# Mutating an antibody Fv against a putative pterin-4-alpha-carbinolamine dehydratase

The target is a putative pterin-4-alpha-carbinolamine dehydratase from Planctomycetota.

Target sequence: MAKKPTRPAAGSGPSKAAAAPSAPTSAGGNHAPVISDAEIETRLTTMPEWGHVGEALQRTFIFPDFVKAMTFVDRVAEEAEKAQHHPDILIRYNKVTMTLSTHDSGGITQKDFDLAQAMDRLA

Starting Fv, with each chain numbered sequentially: VH: QVQLVQSGAEVKKPGASVKVSCKASGYTFTERPMNWMRQAPGQGLEWMGWILLSSGKPTYADKFQGRVTFTLDTSISTAYMELSRLRSDDTAVYYCARLKLGKGLFYYWGQGTLVTVSS VL: DVVMTQSPLSLPVTLGQPASISCRSSQSLLASNGLNALHWYLQKPGQSPQLLIYLASKRESGVPDRFSGSGSGTDFTLKISRVEAEDVGVYYCMQVLQLPLTFGQGTKLEIK

Predicted starting complex, target first:
């Protein structure tokens, strides 16, 4: 009946937000649109702890100790499951580096910004 | 310390072009945008656009589209702004400015370059 | 384009007295994360602009605590609790929510 396959982004190649093709990337699929580099930089003006690193948004959160860092990670995990969108998480003692991209779309989308903002509220 | 050092003042005739340079020193030339602003004598600030240092992709404010070109020479950590078909109302101080990463936001502004367009 | 409107455009103040500068935007500057995409700059005579306040209310490093910013959405205020001689210059608000980035007209603060 419905012909629109849902493809997980497993193993999908990286995508440069600045090298967007001549047409919108959301054509034909239900993937969230990729946000242009100019728009990403504009949005980051109100998210000063976040950086645009390659094809991703990235922030390192610093906590008083490891227990507090892991508590934050657990709270982020709950938000990520609700959103059905998940970060890469690197934990180094009291420092948690969150990396967000939308592999299905090949870049940074509104899903990445929404989860980044949720993480800022949880920190 | 981070510094943005611009080229010197220029006097141009209407219809000519001007190219202003902005050299970054005291930090790694990064992927963050370099902004260009101008300020006519006795008037306020106007954003002209920016260039992404990572890709060299410019974004221009609509009123300058078609007359302004931003370029980079990453080998010498320098950004350029070229404005063509100059008019007398293009007389202004031109600034480069960079949004700094890290805690808080701040811009580093160049010292400004006066461009005088006179017939 | 987001239009930024400052008032007053000219602000003569007696040394040691407070000063207040208003900035209004044609549309809300409140981002989805609850922060306002508005900065305040001071351009002292003969100098490049320097950042005073970012995100409506946060003081930049090295800025004296007599400077404060407030407001949300479309209405913003910069206050100086006690004006000093070094505060003379032109104050600009700037929105950074969307392109093109836009400035207010400027408020010239002078000691009378």

Every structure and outcome here is computed, and none comes from measurement.

## Heavy-chain R32L and G102I, light-chain S32L

In the starting design, heavy-chain R32 forms a salt bridge with target E41, heavy-chain G102 grazes target P48, and light-chain S32 hydrogen-bonds to target Q117. As a result of making all three hydrophobic, predicted affinity drops, and the start remains the running best. The mutant cannot be placed reliably on the target, so blaming the loss of polar partners is only an inference.

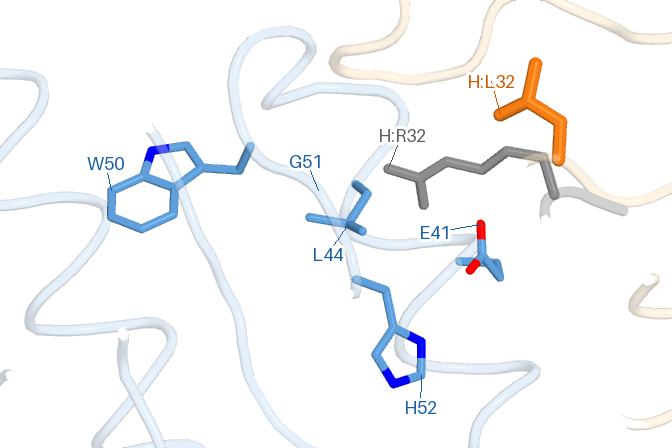
Heavy-chain R32L, overlaid on the earlier pose near target E41 and L44, with the old side chain gray, the new one orange and target residues blue. Throughout, dashed lines are the polar contacts of just the one model drawn; the discussion ignores those that don't recur across predictions.

## Heavy-chain L52I and L101P

Heavy-chain L52 rests against target D37, while heavy-chain L101 has no lasting contact. The predicted effect of isoleucine and proline here is favorable, and both are carried forward. The pose shifts, and heavy-chain I52 reaches target E41 as well as D37. Its branching may fit this helix better, while the proline, still without a steady partner, may stiffen CDR-H3.

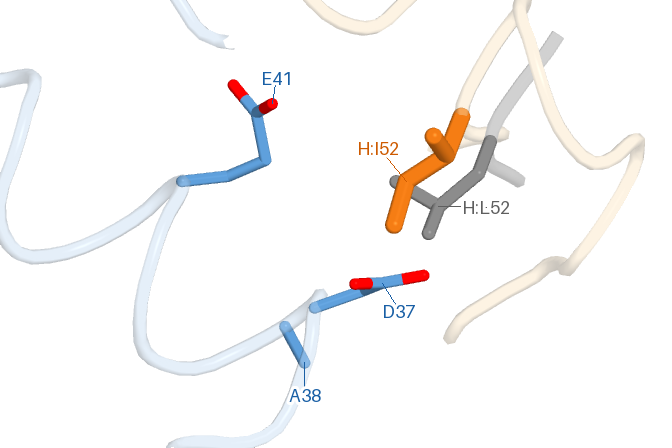
Heavy-chain L52I with target D37, A38 and E41.

## Heavy-chain E31N and F106K

Heavy-chain E31 brushes target E41 and H52, and heavy-chain F106 makes no consistent contact. The mutations are predicted to render the binder more potent, and both are kept. Heavy-chain N31 lies against target H52 and bonds to it backbone to backbone, while light-chain Y54 gains a hydrogen bond to target E49. Removing a negative charge near target E41 may let CDR-H1 approach the strand, though heavy-chain K106 could also contribute.

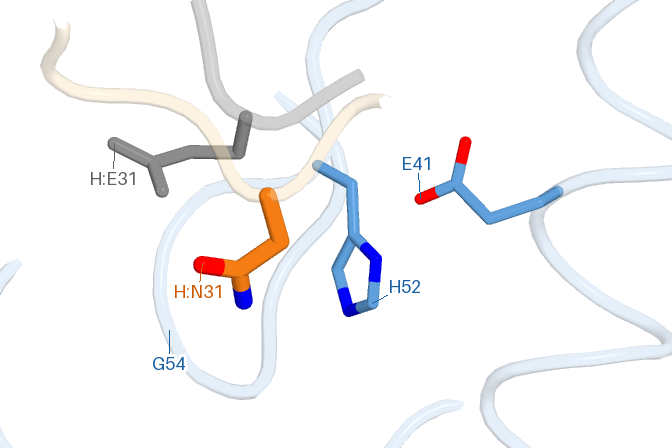
Heavy-chain E31N with target E41, H52 and G54.

## Heavy-chain S55K and L105A, light-chain L35K

Heavy-chain S55 lacks a steady partner, heavy-chain L105 sits on target P48, and light-chain L35 skims target T46. Should the binder carry these mutations, its affinity is expected to rise, so this mutant becomes the running best.

In a shifted pose, heavy-chain K55 forms salt bridges with target D37 and E55, heavy-chain A105 still meets target P48, and light-chain K35 settles against target T46. Light-chain N33 gains a hydrogen bond to target T46, although light-chain Y54 and K58 let go of target E49. Charge pairing at the acidic patch is a plausible benefit, but no mutation is isolated.

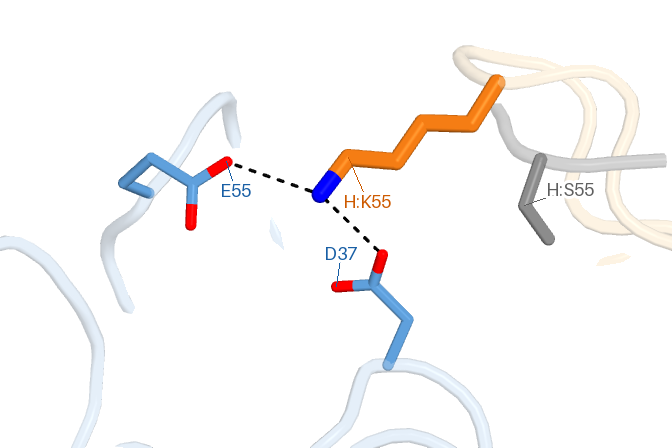
Heavy-chain S55K with target D37 and E55.

## Heavy-chain G102T, light-chain K58I

Heavy-chain G102 now shares a backbone hydrogen bond with target E49, which light-chain K58 only brushes. In the mutant, the predicted interaction is about as strong as before, and the running best stays. Neither new residue holds a contact, but the pose moves and heavy-chain K57 and light-chain A31 reach target D37 and T46, respectively. Gains and losses may cancel.

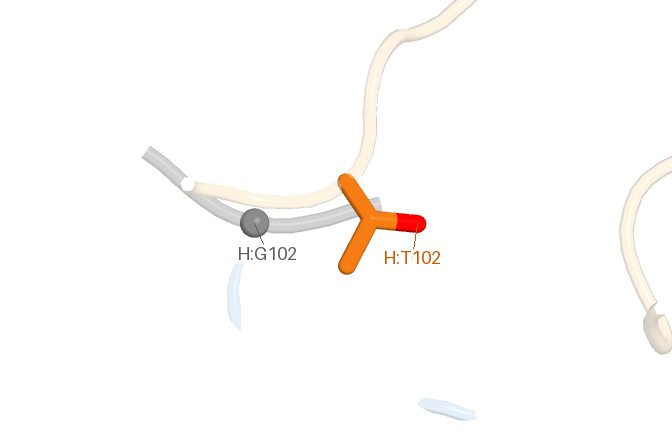
Heavy-chain G102T, with the old binder overlaid on the new pose and no target residue close enough to draw.

## Heavy-chain P101L and G102T

In the running best, heavy-chain P101 leans on target G51, and heavy-chain G102 bonds to the backbone of target E49. The computed effect of replacing both is unfavorable, so neither mutation is kept. In the altered pose, the leucine meets target T45 and the threonine hardly reaches target P48 and W50. Since the previous mutant tolerates this threonine, losing the proline's constraint is the likelier cause.

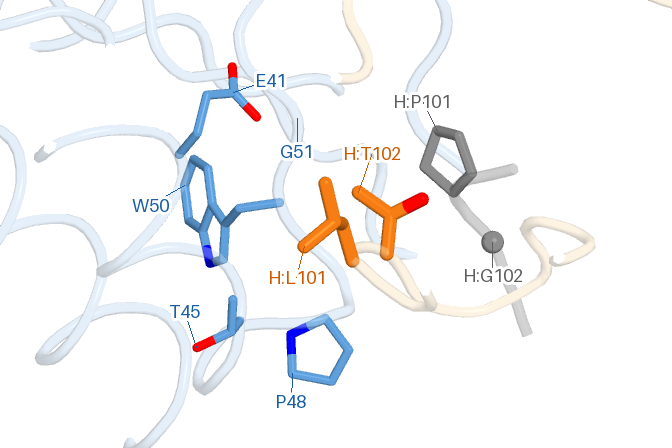
Heavy-chain P101L and G102T near target T45, P48, W50 and G51, with the old binder overlaid on the new pose.

## Heavy-chain N31S, light-chain V96T

Heavy-chain N31 pairs with the backbone of target H52. Light-chain V96 touches target T45 and bonds to it through its own backbone. These mutations make the binder more potent in the prediction, and both join the running best.

The pose shifts, but heavy-chain S31 retains the backbone pairing. Light-chain T96 keeps valine's contacts and adds a side-chain hydrogen bond to target T45. Threonine offers valine's shape with a hydroxyl, which plausibly suits this polar partner, though the serine may share the credit.

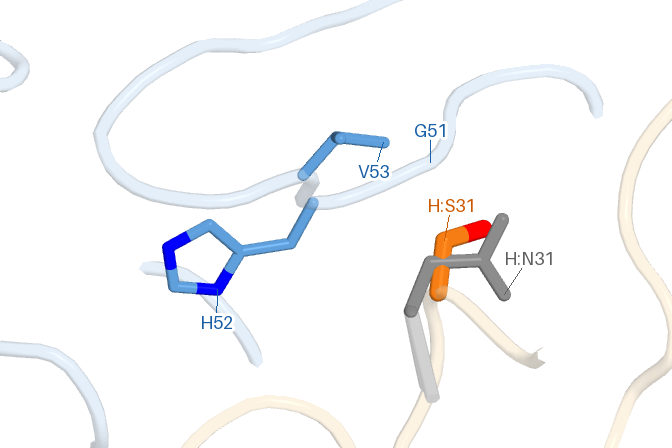
Heavy-chain N31S with target G51, H52 and V53.

## Heavy-chain I52L and P101L, light-chain T96V

These mutations restore starting residues. Heavy-chain I52 contacts target D37 and E41, heavy-chain P101 meets target G51, and light-chain T96 bonds to target T45. Should all three revert, predicted affinity falls sharply, and the running best stands. Heavy-chain L52 keeps the same partners, but heavy-chain L101 leaves target G51 and the valine lacks the hydroxyl bond. Backbone pairing with target H52 also disappears, so several losses probably add up.

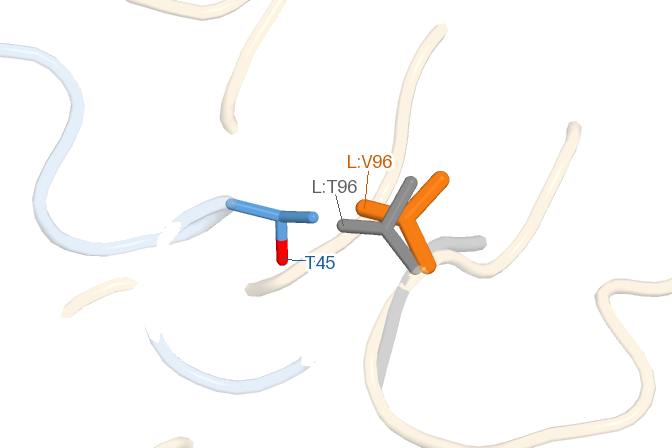
Light-chain T96V with target T45.

## Light-chain N33M, Y54R and L97V

Light-chain N33 hydrogen-bonds to target T46 and rests against target Q117. Light-chain Y54 and L97 only graze target P48 and T42, respectively. In this mutant, the modelled interaction is greatly weakened, and the mutations are dropped. Methionine reaches target M47 and Q117 but forfeits the hydrogen bond, while the other two positions stay marginal. That lost bond, and a shift that breaks the pairing with target H52, may explain the decline.

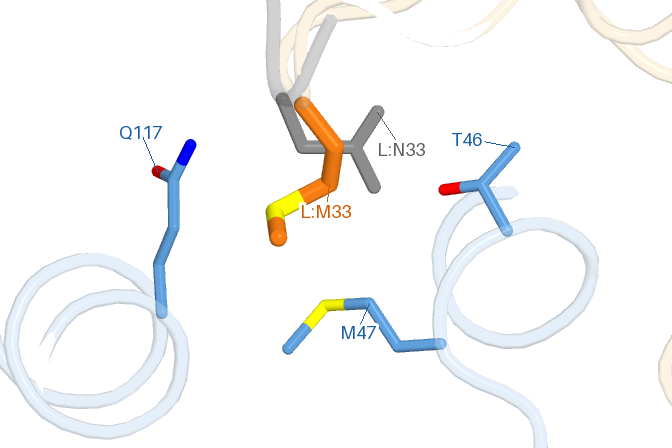
Light-chain N33M near target T46, M47 and Q117, with the old binder overlaid on the new pose.

## Heavy-chain W50R, light-chain K35L

Heavy-chain W50 lies across target E41 and T42, and light-chain K35 contacts target T46. As a result of these mutations, much predicted affinity is lost, and neither is kept. The leucine still meets target T46. The arginine forms a salt bridge with target E41, but the pose moves and heavy-chain R32 loses its own bridge there. A new charge pair may bring little when it displaces an existing one and sacrifices an aromatic surface.

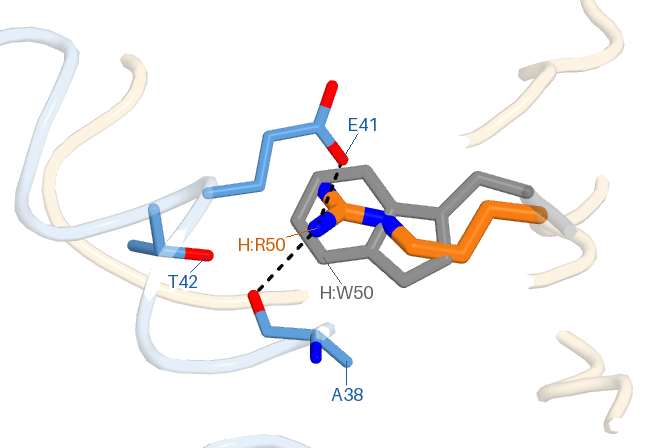
Heavy-chain W50R near target A38, E41 and T42, with the old binder overlaid on the new pose.

## Heavy-chain S31N, light-chain T96A

Heavy-chain S31 pairs with the backbone of target H52, and light-chain T96 bonds to target T45. The predicted effect of replacing them is strongly unfavorable, leaving the running best unchanged. Asparagine trades the backbone pairing for other hydrogen bonds to target H52 and G54, while alanine loses the side-chain bond to target T45. Either change could matter, as could the shift that separates heavy-chain K55 from target E55.

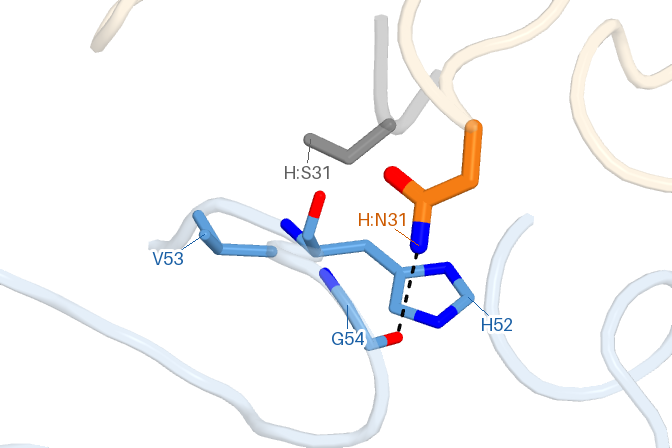
Heavy-chain S31N near target H52, V53 and G54, with the old binder overlaid on the new pose.

## Heavy-chain R32F and P101L

Heavy-chain R32 bridges to target E41 and touches target L44, while heavy-chain P101 meets target G51. The mutations are expected to render the binder less potent and are set aside. Phenylalanine finds no stable partner, and leucine only skims target P48. Both the missing charge and a looser loop are plausible causes, in line with earlier mutants at these positions.

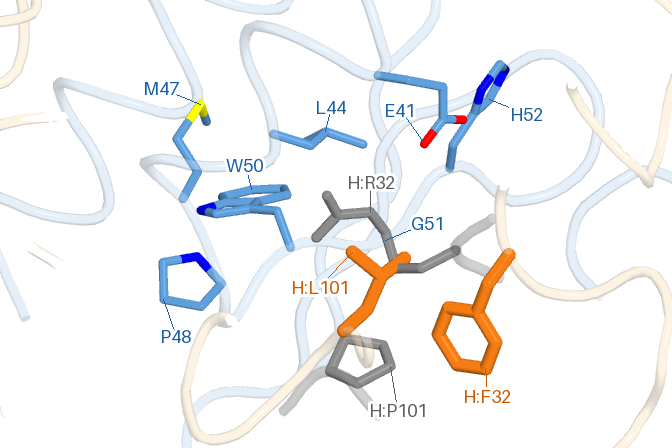
Heavy-chain R32F and P101L with target E41, L44, P48 and G51.

## Heavy-chain S31N, light-chain N33K

Heavy-chain S31 bonds to the backbone of target H52, and light-chain N33 engages target T46 and Q117. Should the binder carry both mutations, its computed affinity falls steeply, so neither is adopted. The asparagine still touches target H52 and the lysine target Q117, but both positions lose their hydrogen bonds. Proximity alone seems a poor substitute.

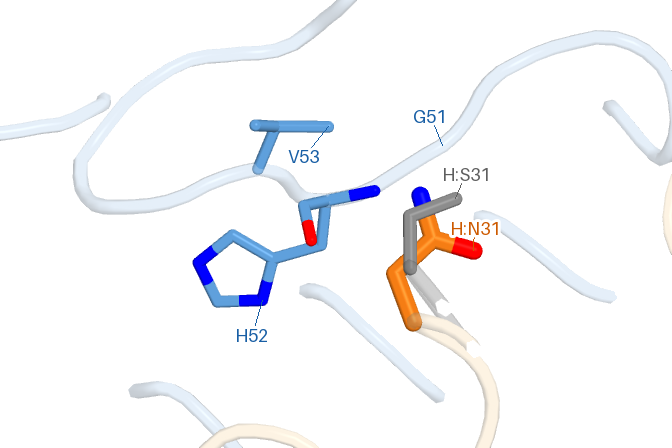
Heavy-chain S31N with target G51, H52 and V53.

## Heavy-chain P33L and G102F, light-chain N33E

Heavy-chain P33 sits against target E41, heavy-chain G102 now just brushes target P48 and E49, and light-chain N33 engages target T46 and Q117. In this mutant, the predicted interaction is much weaker, and the running best holds. Leucine and glutamate keep their predecessors' contacts, and phenylalanine gains target W50 and G51. These local contacts do not explain the result, although the pairing with target H52 is lost elsewhere.

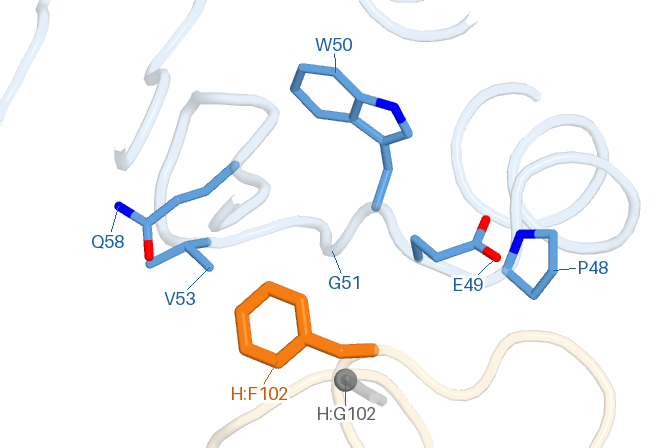
Heavy-chain G102F near target P48, E49, W50 and G51, with the old binder overlaid on the new pose.

## Heavy-chain W50Y, light-chain Y54F

Heavy-chain W50 covers target E41 and T42, while light-chain Y54 scarcely reaches target P48. As a result of these aromatic swaps, modelled affinity declines, and both are discarded. The phenylalanine stays peripheral, and in a shifted pose the tyrosine makes only glancing contact with target A38 and E41. Its smaller ring probably covers the helix less well.

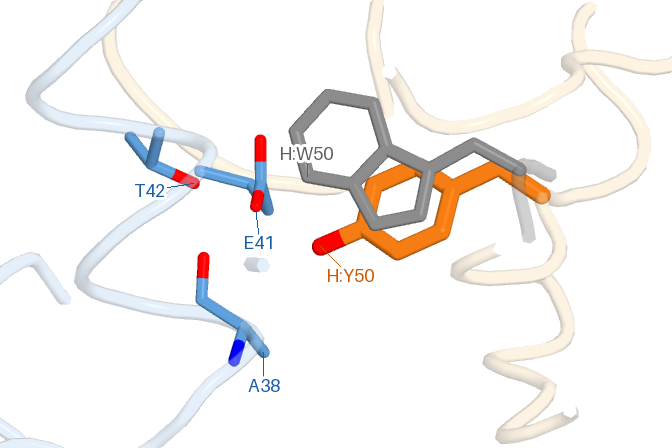
Heavy-chain W50Y with target A38, E41 and T42.

## Heavy-chain K55N, light-chain N33Y

Heavy-chain K55 bridges to target D37 and E55, and light-chain N33 contacts target T46 and Q117. The predicted effect of mutating them is strongly unfavorable, so neither change is kept. Tyrosine spreads over target T46, M47 and Q117 and bonds to the T46 backbone, but heavy-chain N55 hardly reaches target D37. As the pose shifts, heavy-chain K57 also loses its salt bridge to target D37. The added packing apparently cannot repay the lost charge pairs.

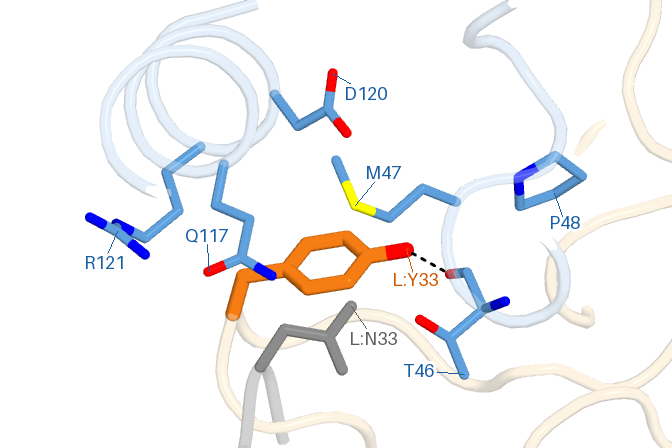
Light-chain N33Y with target T46, M47 and Q117.

## Heavy-chain S31D, light-chain A31L and A37G

Heavy-chain S31 pairs with target H52, and both light-chain alanines lightly touch target T46. The mutations are predicted to leave the binder less potent and are not carried forward. Leucine gains contact with target T46 while glycine loses it. Aspartate lies near the like charge of target E41, and heavy-chain R32 loses its salt bridge there, suggesting that repulsion contributes.

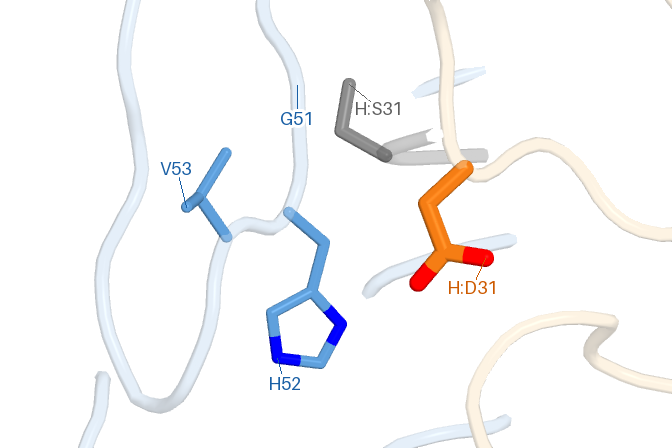
Heavy-chain S31D with target G51, H52 and V53.

## The overall best and what the predictions favor

The overall best carries heavy-chain E31S, L52I, S55K, L101P, L105A and F106K, with light-chain L35K and V96T. It is predicted to bind far better than the start, with moderate confidence in the modelled interface.

Final Fv: VH: QVQLVQSGAEVKKPGASVKVSCKASGYTFTSRPMNWMRQAPGQGLEWMGWIILSKGKPTYADKFQGRVTFTLDTSISTAYMELSRLRSDDTAVYYCARLKPGKGAKYYWGQGTLVTVSS VL: DVVMTQSPLSLPVTLGQPASISCRSSQSLLASNGKNALHWYLQKPGQSPQLLIYLASKRESGVPDRFSGSGSGTDFTLKISRVEAEDVGVYYCMQTLQLPLTFGQGTKLEIK

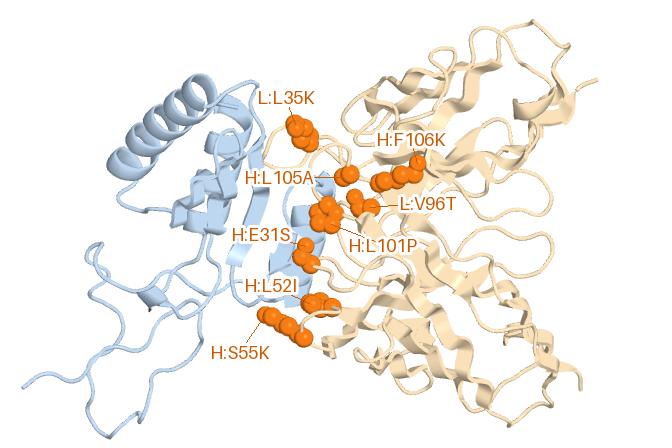
The final complex, with the target pale blue, the binder pale orange and side chains that differ from the start as orange spheres.

Because the mutations come in groups, preferences at single positions are inferences. The predictions favor positive charge facing the target's acidic residues: heavy-chain R32 at target E41, heavy-chain K55 at target D37 and E55, and heavy-chain K57 at target D37. They favor a broad aromatic at heavy-chain 50 and a branched isoleucine at heavy-chain 52 against the helix, with proline at heavy-chain 101 beside target G51.

Elsewhere they favor compact, neutral polar residues: heavy-chain S31 for backbone pairing with target H52, light-chain T96 for target T45, and light-chain N33 for target T46. They disfavor acids at heavy-chain 31, hydrophobic residues at heavy-chain 32, tyrosine or arginine at heavy-chain 50, leucine at heavy-chain 101, and larger or charged residues at light-chain 33.